# Mutating a nanobody against a bacterial DUF427 protein

The nanobody in this study covers a patch of strands and loops on a bacterial DUF427 domain-containing protein. The surface is rich in tyrosine and proline, includes a tryptophan, and extends onto the loop near the target's N-terminus.

Target sequence: MSKPRLQPGPDHPITITPTGGRVTVTAGGTVVADTANALTLQEASYPPVQYIPLADVDRSLLTRSDKQTYCPYKGDAGYYSLPGAADAVWEYTDPYDAVAGIRGHVAFYPDKVELRIADRTAAG

Starting nanobody: EVQLVESGGGLVQPGRSLTLSCAASGFTISDLFMGWYRQAPGKQRELVAAIYDELIEYADSVKGRFTISRDNAKNSIYLQMNSLRPEDTALYYCAALDHYLPTEYWGQGTQVTVSS

Backbone model:
């Protein structure tokens, strides 16, 4: 049994670039992550998503979940919960080659956390 | 208010056909990965057929017998099941997977029983 697999291309472009600024994630007033090493994943016409190195997340706040989802472009995603926010964090643990750069990174549902990207204030 | 609703299950004899339908409400399926999954008693849920844009995939056990299709105007997917076998007996689920902020939507399931 195989899962459907798609390659990014002109009809569905995916790019991964350094965010270039400080990214802070909080939940219920508690800092979950604070990093200068986030990646921005831009996919087709969708809003960009911040991928944060798992090493920069407060692992004491993460509870491993049995939830799994699948993306034909990225592979299987696993999940963590935060206090008061079930399955708030996803991770593509073995991403397909086209998105290999997000390996070791996690992302957060915007309705379950507050994510702030510091403006590059020297320019702004 | 987000729902997937399956229909078309039933009891059929081996060799017969059924068509399953899955109607979505509260969201639009046209850009989503859509799939039919099944779970037999005591077994893990398995992917049967999937459709995303022009890509269609089938489990090896159903290739040549089952056909998935999508009707975006009706916000629905279908599973045509031909040449049914007793081993196709399962609870069949419709699922929609959002690849952007990964979210799964699941229906309640429709029972298919193939019995001589």
């Amino acid at each position: 049994m195989s899962k459907p697999r798609l390659q990014p291309g002109p009809d569905h472009p995916i790019t991964i670039t350094p965010t270039g600024g400080r990214v802070t994630v909080t939940a219920g007033g508690t800092v979950v992550a604070d990093t200068a090493n986030a990646l921005t994943l831009q996919e087709a016409s969708y809003p960009p998503v911040q991928y944060i190195p798992l090493a920069d997340v407060d692992r004491s706040l993460l509870t491993r979940s049995d939830k799994q989802t699948y993306c034909p472009y990225k592979g299987d995603a696993g999940y963590y919960s935060l206090p008061g926010a079930a399955d708030a964090v996803w991770e593509y643990t073995d991403p397909y080659d086209a998105v290999a750069g997000i390996r070791g990174h996690v992302a957060f549902y915007p309705d379950k956390v507050e994510l702030r990207i510091a403006d590059r204030t020297a320019a702004g | 208010e987000v729902q997937l609703v399956e229909s078309g299950g039933g009891l059929v004899q081996p060799g017969r056909s059924l068509t399953l339908s899955c109607a979505a409400s509260g969201f639009t399926i046209s850009d989503l990965f859509m799939g039919w999954y099944r779970q037999a008693p005591g077994k893990q849920r398995e992917l049967v057929a999937a459709i995303y844009d022009e890509l269609i995939e089938y489990a090896d056990s159903v290739k040549g017998r089952f056909t998935i299709s999508r009707d975006n105007a009706k916000n629905s997917i279908y599973l045509q099941m031909n040449s049914l076998r007793p081993e196709d007996t399962a609870l069949y689920y419709c699922a929609a997977l959002d690849h952007y902020l990964p979210t799964e939507y699941w229906g309640q399931g429709t029972q298919v029983t193939v019995s001589s």

Every structure and binding verdict here comes from computation, not from experiment. Residues are numbered sequentially along each chain, without an antibody numbering scheme.

At the start, the binder's CDR1 and CDR2 loops lie against target P4, L6, P72 and Y73, while CDR3 stretches from target Y46 to W90 and Y109. Each round mutates the best design so far, called the reference, and is compared with it. Mutated positions always belong to the binder.

Round 1. What happens with A to M at position 59 and T to I at position 103? Prediction: The pair is expected to diminish binding, so the starting design remains the reference. Before mutation, A59 in CDR2 has no stable contact and T103 in CDR3 only grazes target Y109. The mutant cannot be placed reliably on the target, which leaves the loss unexplained.

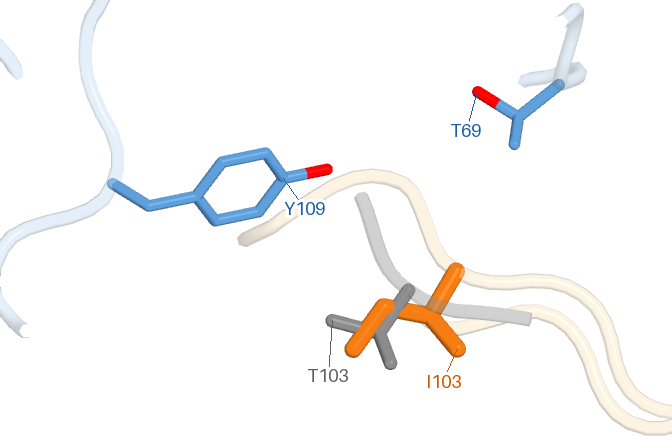
T to I at position 103, with the old side chain gray, the new one orange, and target T69 and Y109 blue. Throughout, dashed lines are the polar contacts of just the one model drawn; only those that persist from model to model count as bonds in the text.

Round 2. How does H to T at position 99, in CDR3, fare? Prediction: Computed affinity is higher, and this becomes the reference. Histidine rests against target H12, Y46 and C71. Threonine keeps the C71 contact and a backbone hydrogen bond to target K74, and adds a hydrogen bond to target E43. A small hydroxyl side chain seems to suit this partly polar site. Binder L47 and A59 also pick up target M1.

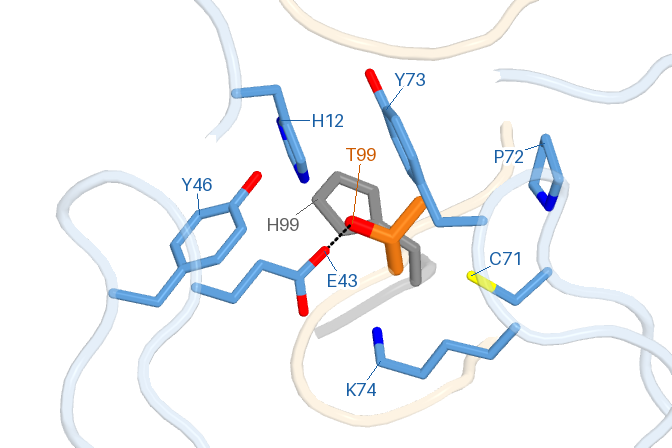
H to T at position 99, among target H12, E43, Y46, C71 and K74.

Round 3. What about Y to N at position 52 with T to F at position 103? Prediction: Modelled affinity is lower, and both are dropped. In CDR2, Y52 lies against target L6 and Y73 and hydrogen bonds to H12 and Y73, whereas asparagine retains only the bond to Y73. F103 merely brushes target T69 and Y109. Lost aromatic packing may contribute, but neither mutation is tested alone.

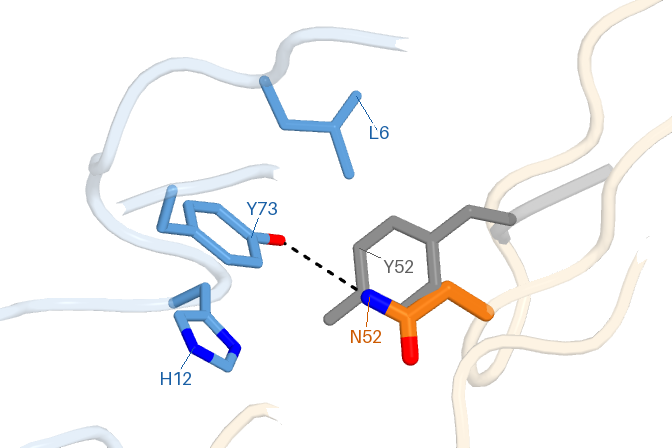
Y to N at position 52, beside target L6, H12 and Y73.

Round 4. What if Y to N at position 52 comes with E to R at position 57? Prediction: Binding is expected to stay about the same, and the reference stands. N52 skims target L6 and Y73. Also in CDR2, R57 trades glutamate's packing against target P4 for glancing contact with P4 and R5. Binder F33 gains target L6, perhaps compensating, so losing the ring at 52 is not always costly.

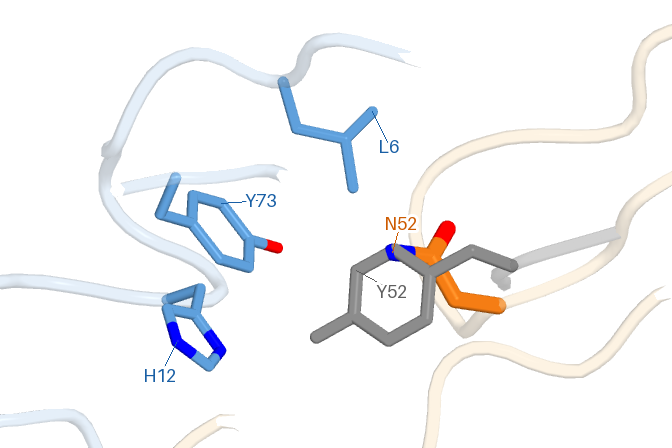
Y to N at position 52, with target L6, H12 and Y73 nearby.

Round 5. What follows from T to N at position 99 and L to V at position 101? Prediction: These CDR3 mutations are predicted to diminish binding, and neither is kept. N99 touches target Y46 but lacks threonine's hydrogen bond to E43. The shorter V101 still meets target W90 and Y109 but no longer reaches P110. Either loss could matter.

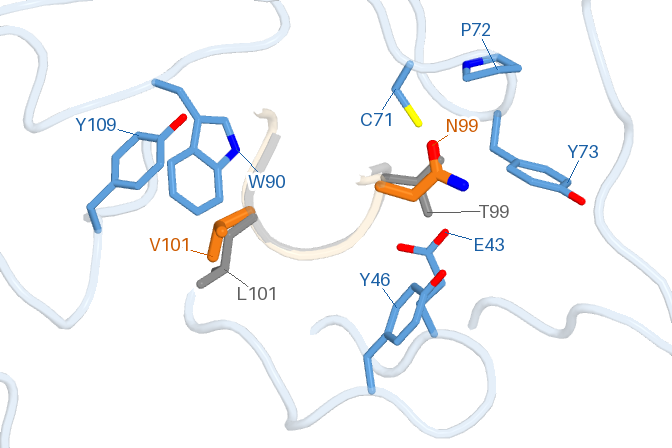
T to N at position 99 and L to V at position 101, with target E43, Y46, W90 and Y109.

Round 6. What does P to F at position 102 do? Prediction: Computed affinity is far lower, so proline stays. This CDR3 proline nestles against target W90 and Y109 while its backbone hydrogen bonds to target Y79 and Y109. No trustworthy arrangement emerges for the mutant. Proline's compact, rigid ring may hold the loop in a shape that phenylalanine cannot support.

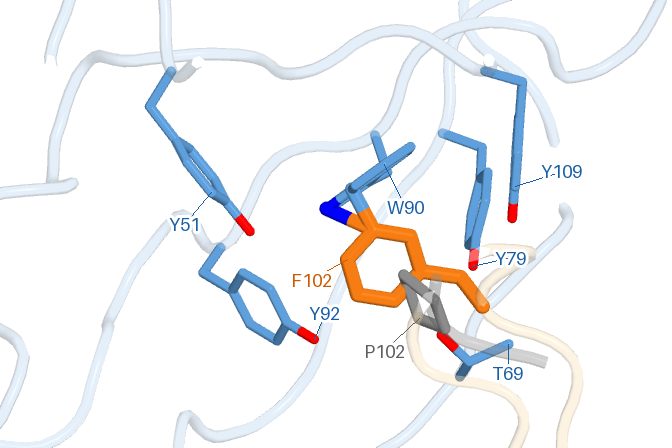
P to F at position 102, among target Y79, W90, Y92 and Y109.

Round 7. How do F to V at position 33 and Y to F at position 52 perform? Prediction: Together they are expected to boost binding, and both enter the reference. In CDR1, V33 keeps target P72 but releases P4. F52 gives up tyrosine's hydrogen bonds and sits against target L6, H12 and Y73. In the binder framework, Y37 now meets target P4, and L47 pairs backbone to backbone with target S2. The target's N-terminal loop may settle better, though neither mutation can take sole credit.

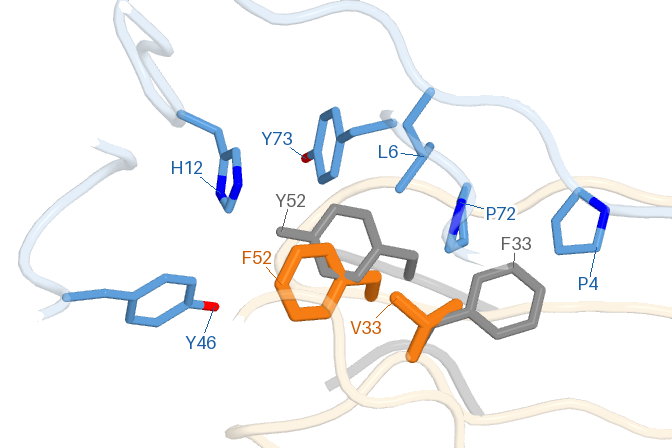
Y to F at position 52 and F to V at position 33, with target P4, L6, H12, P72 and Y73.

Round 8. What comes of T to H at position 99? Prediction: Modelled affinity is much lower, and threonine is retained. Histidine adds contact with target H12 but forfeits the hydrogen bonds that threonine now makes to target E43 and Y46. Binder Y37, L97 and P102 also lose packing, suggesting that the larger ring disturbs the wider interface. The direction agrees with round 2.

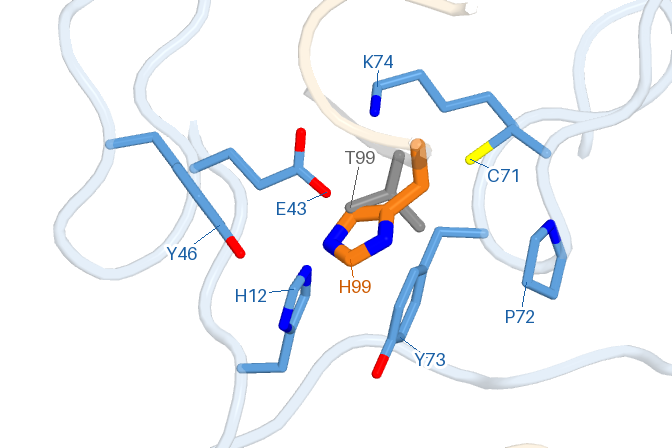
T to H at position 99, near target H12, E43, Y46 and Y73.

Round 9. Where does L to Y at position 55 lead? Prediction: This CDR2 mutation is predicted to boost binding and is carried forward. Tyrosine preserves leucine's contact with target L6 and adds a hydrogen bond to the backbone of target R5, while binder E57 lets go of target P4. The hydroxyl's reach may help in this particular design.

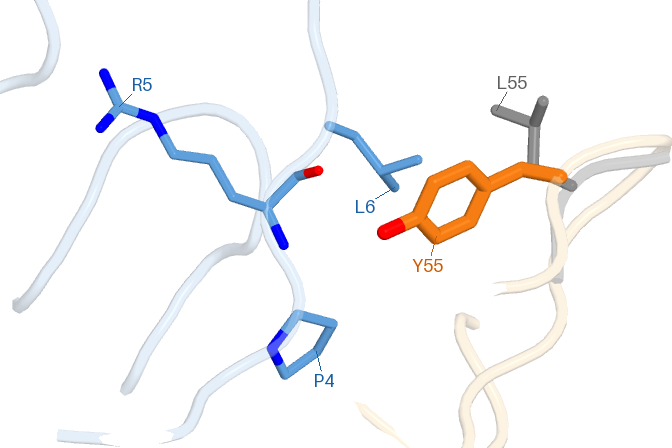
L to Y at position 55, alongside target P4, R5 and L6.

Round 10. What about L to F at position 32 with T to D at position 103? Prediction: Computed affinity is higher, making this the new reference. Position 32, in CDR1, has no lasting target contact with either residue. Where T103 only grazes target T69, D103 rests against target Y109 and hydrogen bonds to it. Binder P102 shifts a backbone hydrogen bond from target Y109 to T69. Aspartate is a good partner for a tyrosine hydroxyl, but its effect is not separated from that of F32.

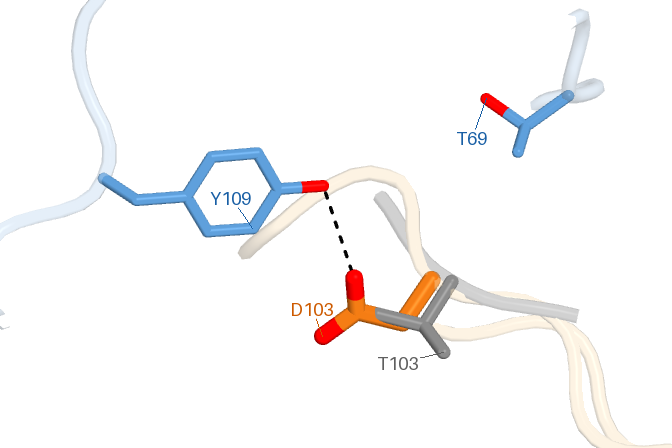
T to D at position 103, with target T69 and Y109.

Round 11. How does E to D at position 104 fare? Prediction: It is expected to diminish binding, so glutamate stays. Both residues contact target T69 from CDR3, but only glutamate hydrogen bonds to the backbone of target Y70. The charge is unchanged, so aspartate is probably just too short.

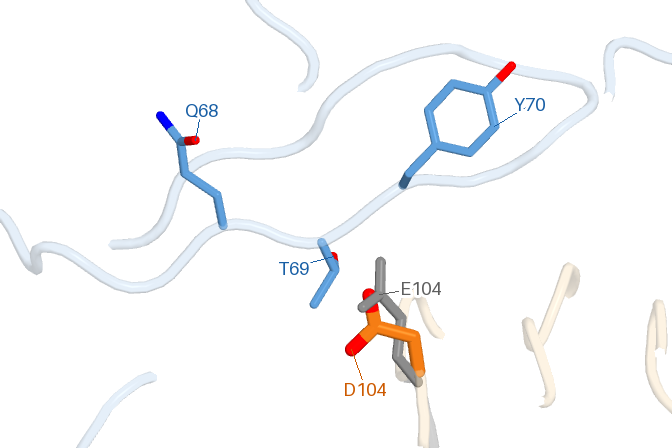
E to D at position 104, beside target Q68, T69 and Y70.

Round 12. What does L to I at position 101 do? Prediction: Modelled affinity hardly moves, and the reference keeps leucine. Both isomers cover target W90, Y109 and P110, although binder P102 and D103 lose packing against Y109 in the mutant. This hydrophobic patch apparently accepts either branching pattern.

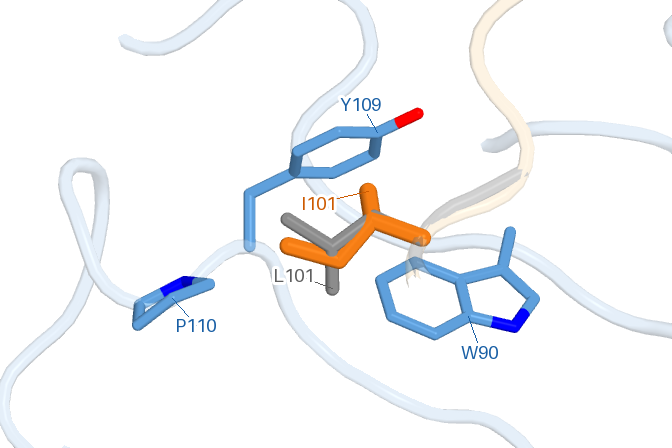
L to I at position 101, with target W90, Y109 and P110.

Round 13. What happens with Y to L at position 55? Prediction: Binding is predicted to be essentially unchanged, and tyrosine remains. In the current reference, Y55 leans on target L6 without the R5 hydrogen bond seen in round 9, while leucine touches L6 lightly. Tyrosine's advantage seems to depend on the rest of the design.

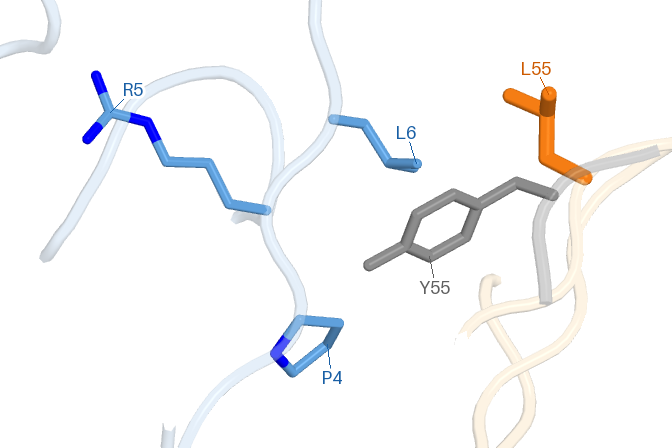
Y to L at position 55, near target P4, R5 and L6.

Round 14. What follows from Y to I at position 55 and E to V at position 104? Prediction: The pair is expected to diminish binding sharply and is discarded. I55 maintains contact with target L6, but V104 scarcely reaches target T69 and loses the bond to Y70. Binder D103 gains a salt bridge to target K67, evidently not enough to compensate. Round 11 makes position 104 a plausible cause, without clearing position 55.

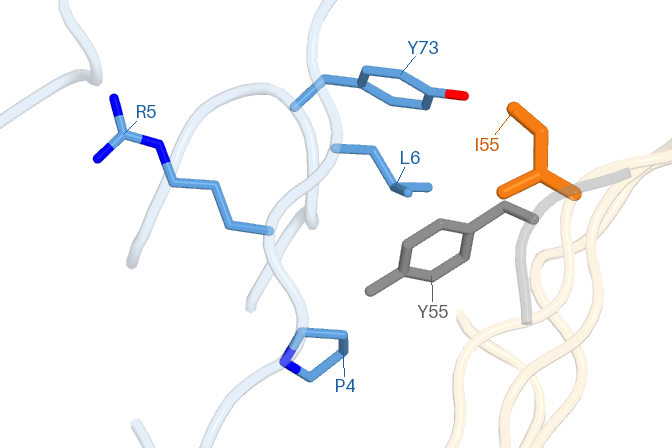
Y to I at position 55, with target P4, R5, L6 and Y73.

Round 15. How does T to S at position 99 perform? Prediction: Computed affinity is about level, so threonine stays. Serine hydrogen bonds to target E43 instead of Y46 and loses target C71, while keeping the Y73 contact and the backbone bond to K74. This supports the idea that a small hydroxyl side chain is what counts here.

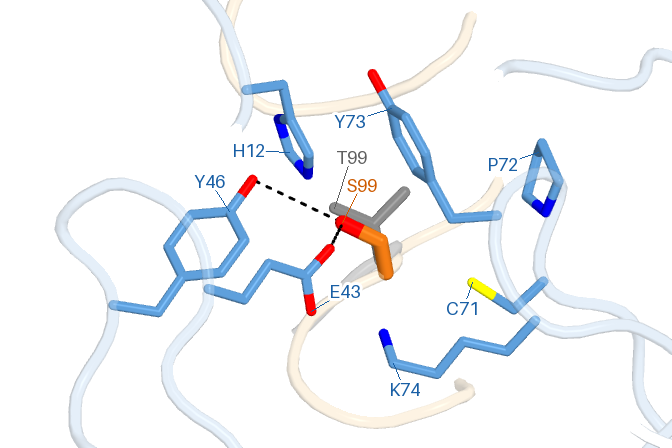
T to S at position 99, among target E43, Y46, C71, Y73 and K74.

Round 16. What comes of A to F at position 50 and E to Y at position 104? Prediction: Modelled affinity is far lower, and neither is adopted. In CDR2, F50 adds target L6 to alanine's contact with P4. Y104 stays against target T69 but lacks the bond to Y70, and binder D103 loses its hydrogen bond to target Y109. Lost polar contacts or added bulk at either position could be responsible.

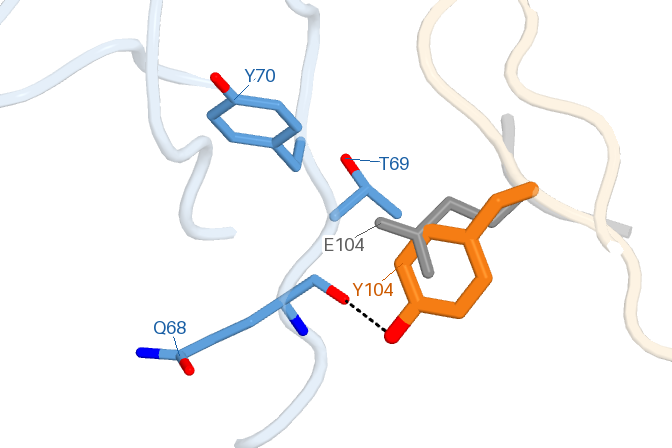
E to Y at position 104, beside target Q68, T69 and Y70.

The best design is the reference established in round 10, whose predicted affinity is far higher than that of the starting nanobody. Its new residues are F32, V33, F52, Y55, T99 and D103, and its interface is modelled with confidence.

Final nanobody: EVQLVESGGGLVQPGRSLTLSCAASGFTISDFVMGWYRQAPGKQRELVAAIFDEYIEYADSVKGRFTISRDNAKNSIYLQMNSLRPEDTALYYCAALDTYLPDEYWGQGTQVTVSS

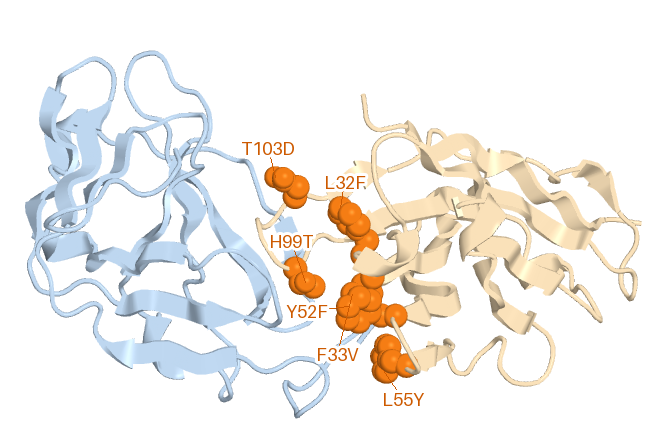
The final complex, with the target pale blue, the binder pale orange and side chains that differ from the start as orange spheres.

The predictions favor a binder whose CDR3 carries most of the interface. Position 99 suits threonine or serine near target E43 and Y46. Binder Y100, never varied, covers target Y46, P47 and V49. Leucine or isoleucine at 101 and proline at 102 fit against target W90 and Y109. Aspartate at 103, introduced alongside F32, bonds to target Y109, and glutamate at 104 has the length to reach the backbone of target Y70.

Outside CDR3, they favor valine at 33 paired with phenylalanine at 52, against target P72, H12 and Y73. Binder L47 and A50 hold the target's N-terminal loop, and either tyrosine or leucine serves at 55 in the final design. The predictions argue against histidine at 99, phenylalanine at 102 and replacing glutamate at 104, where every variant tried, alone or paired, has lower computed affinity.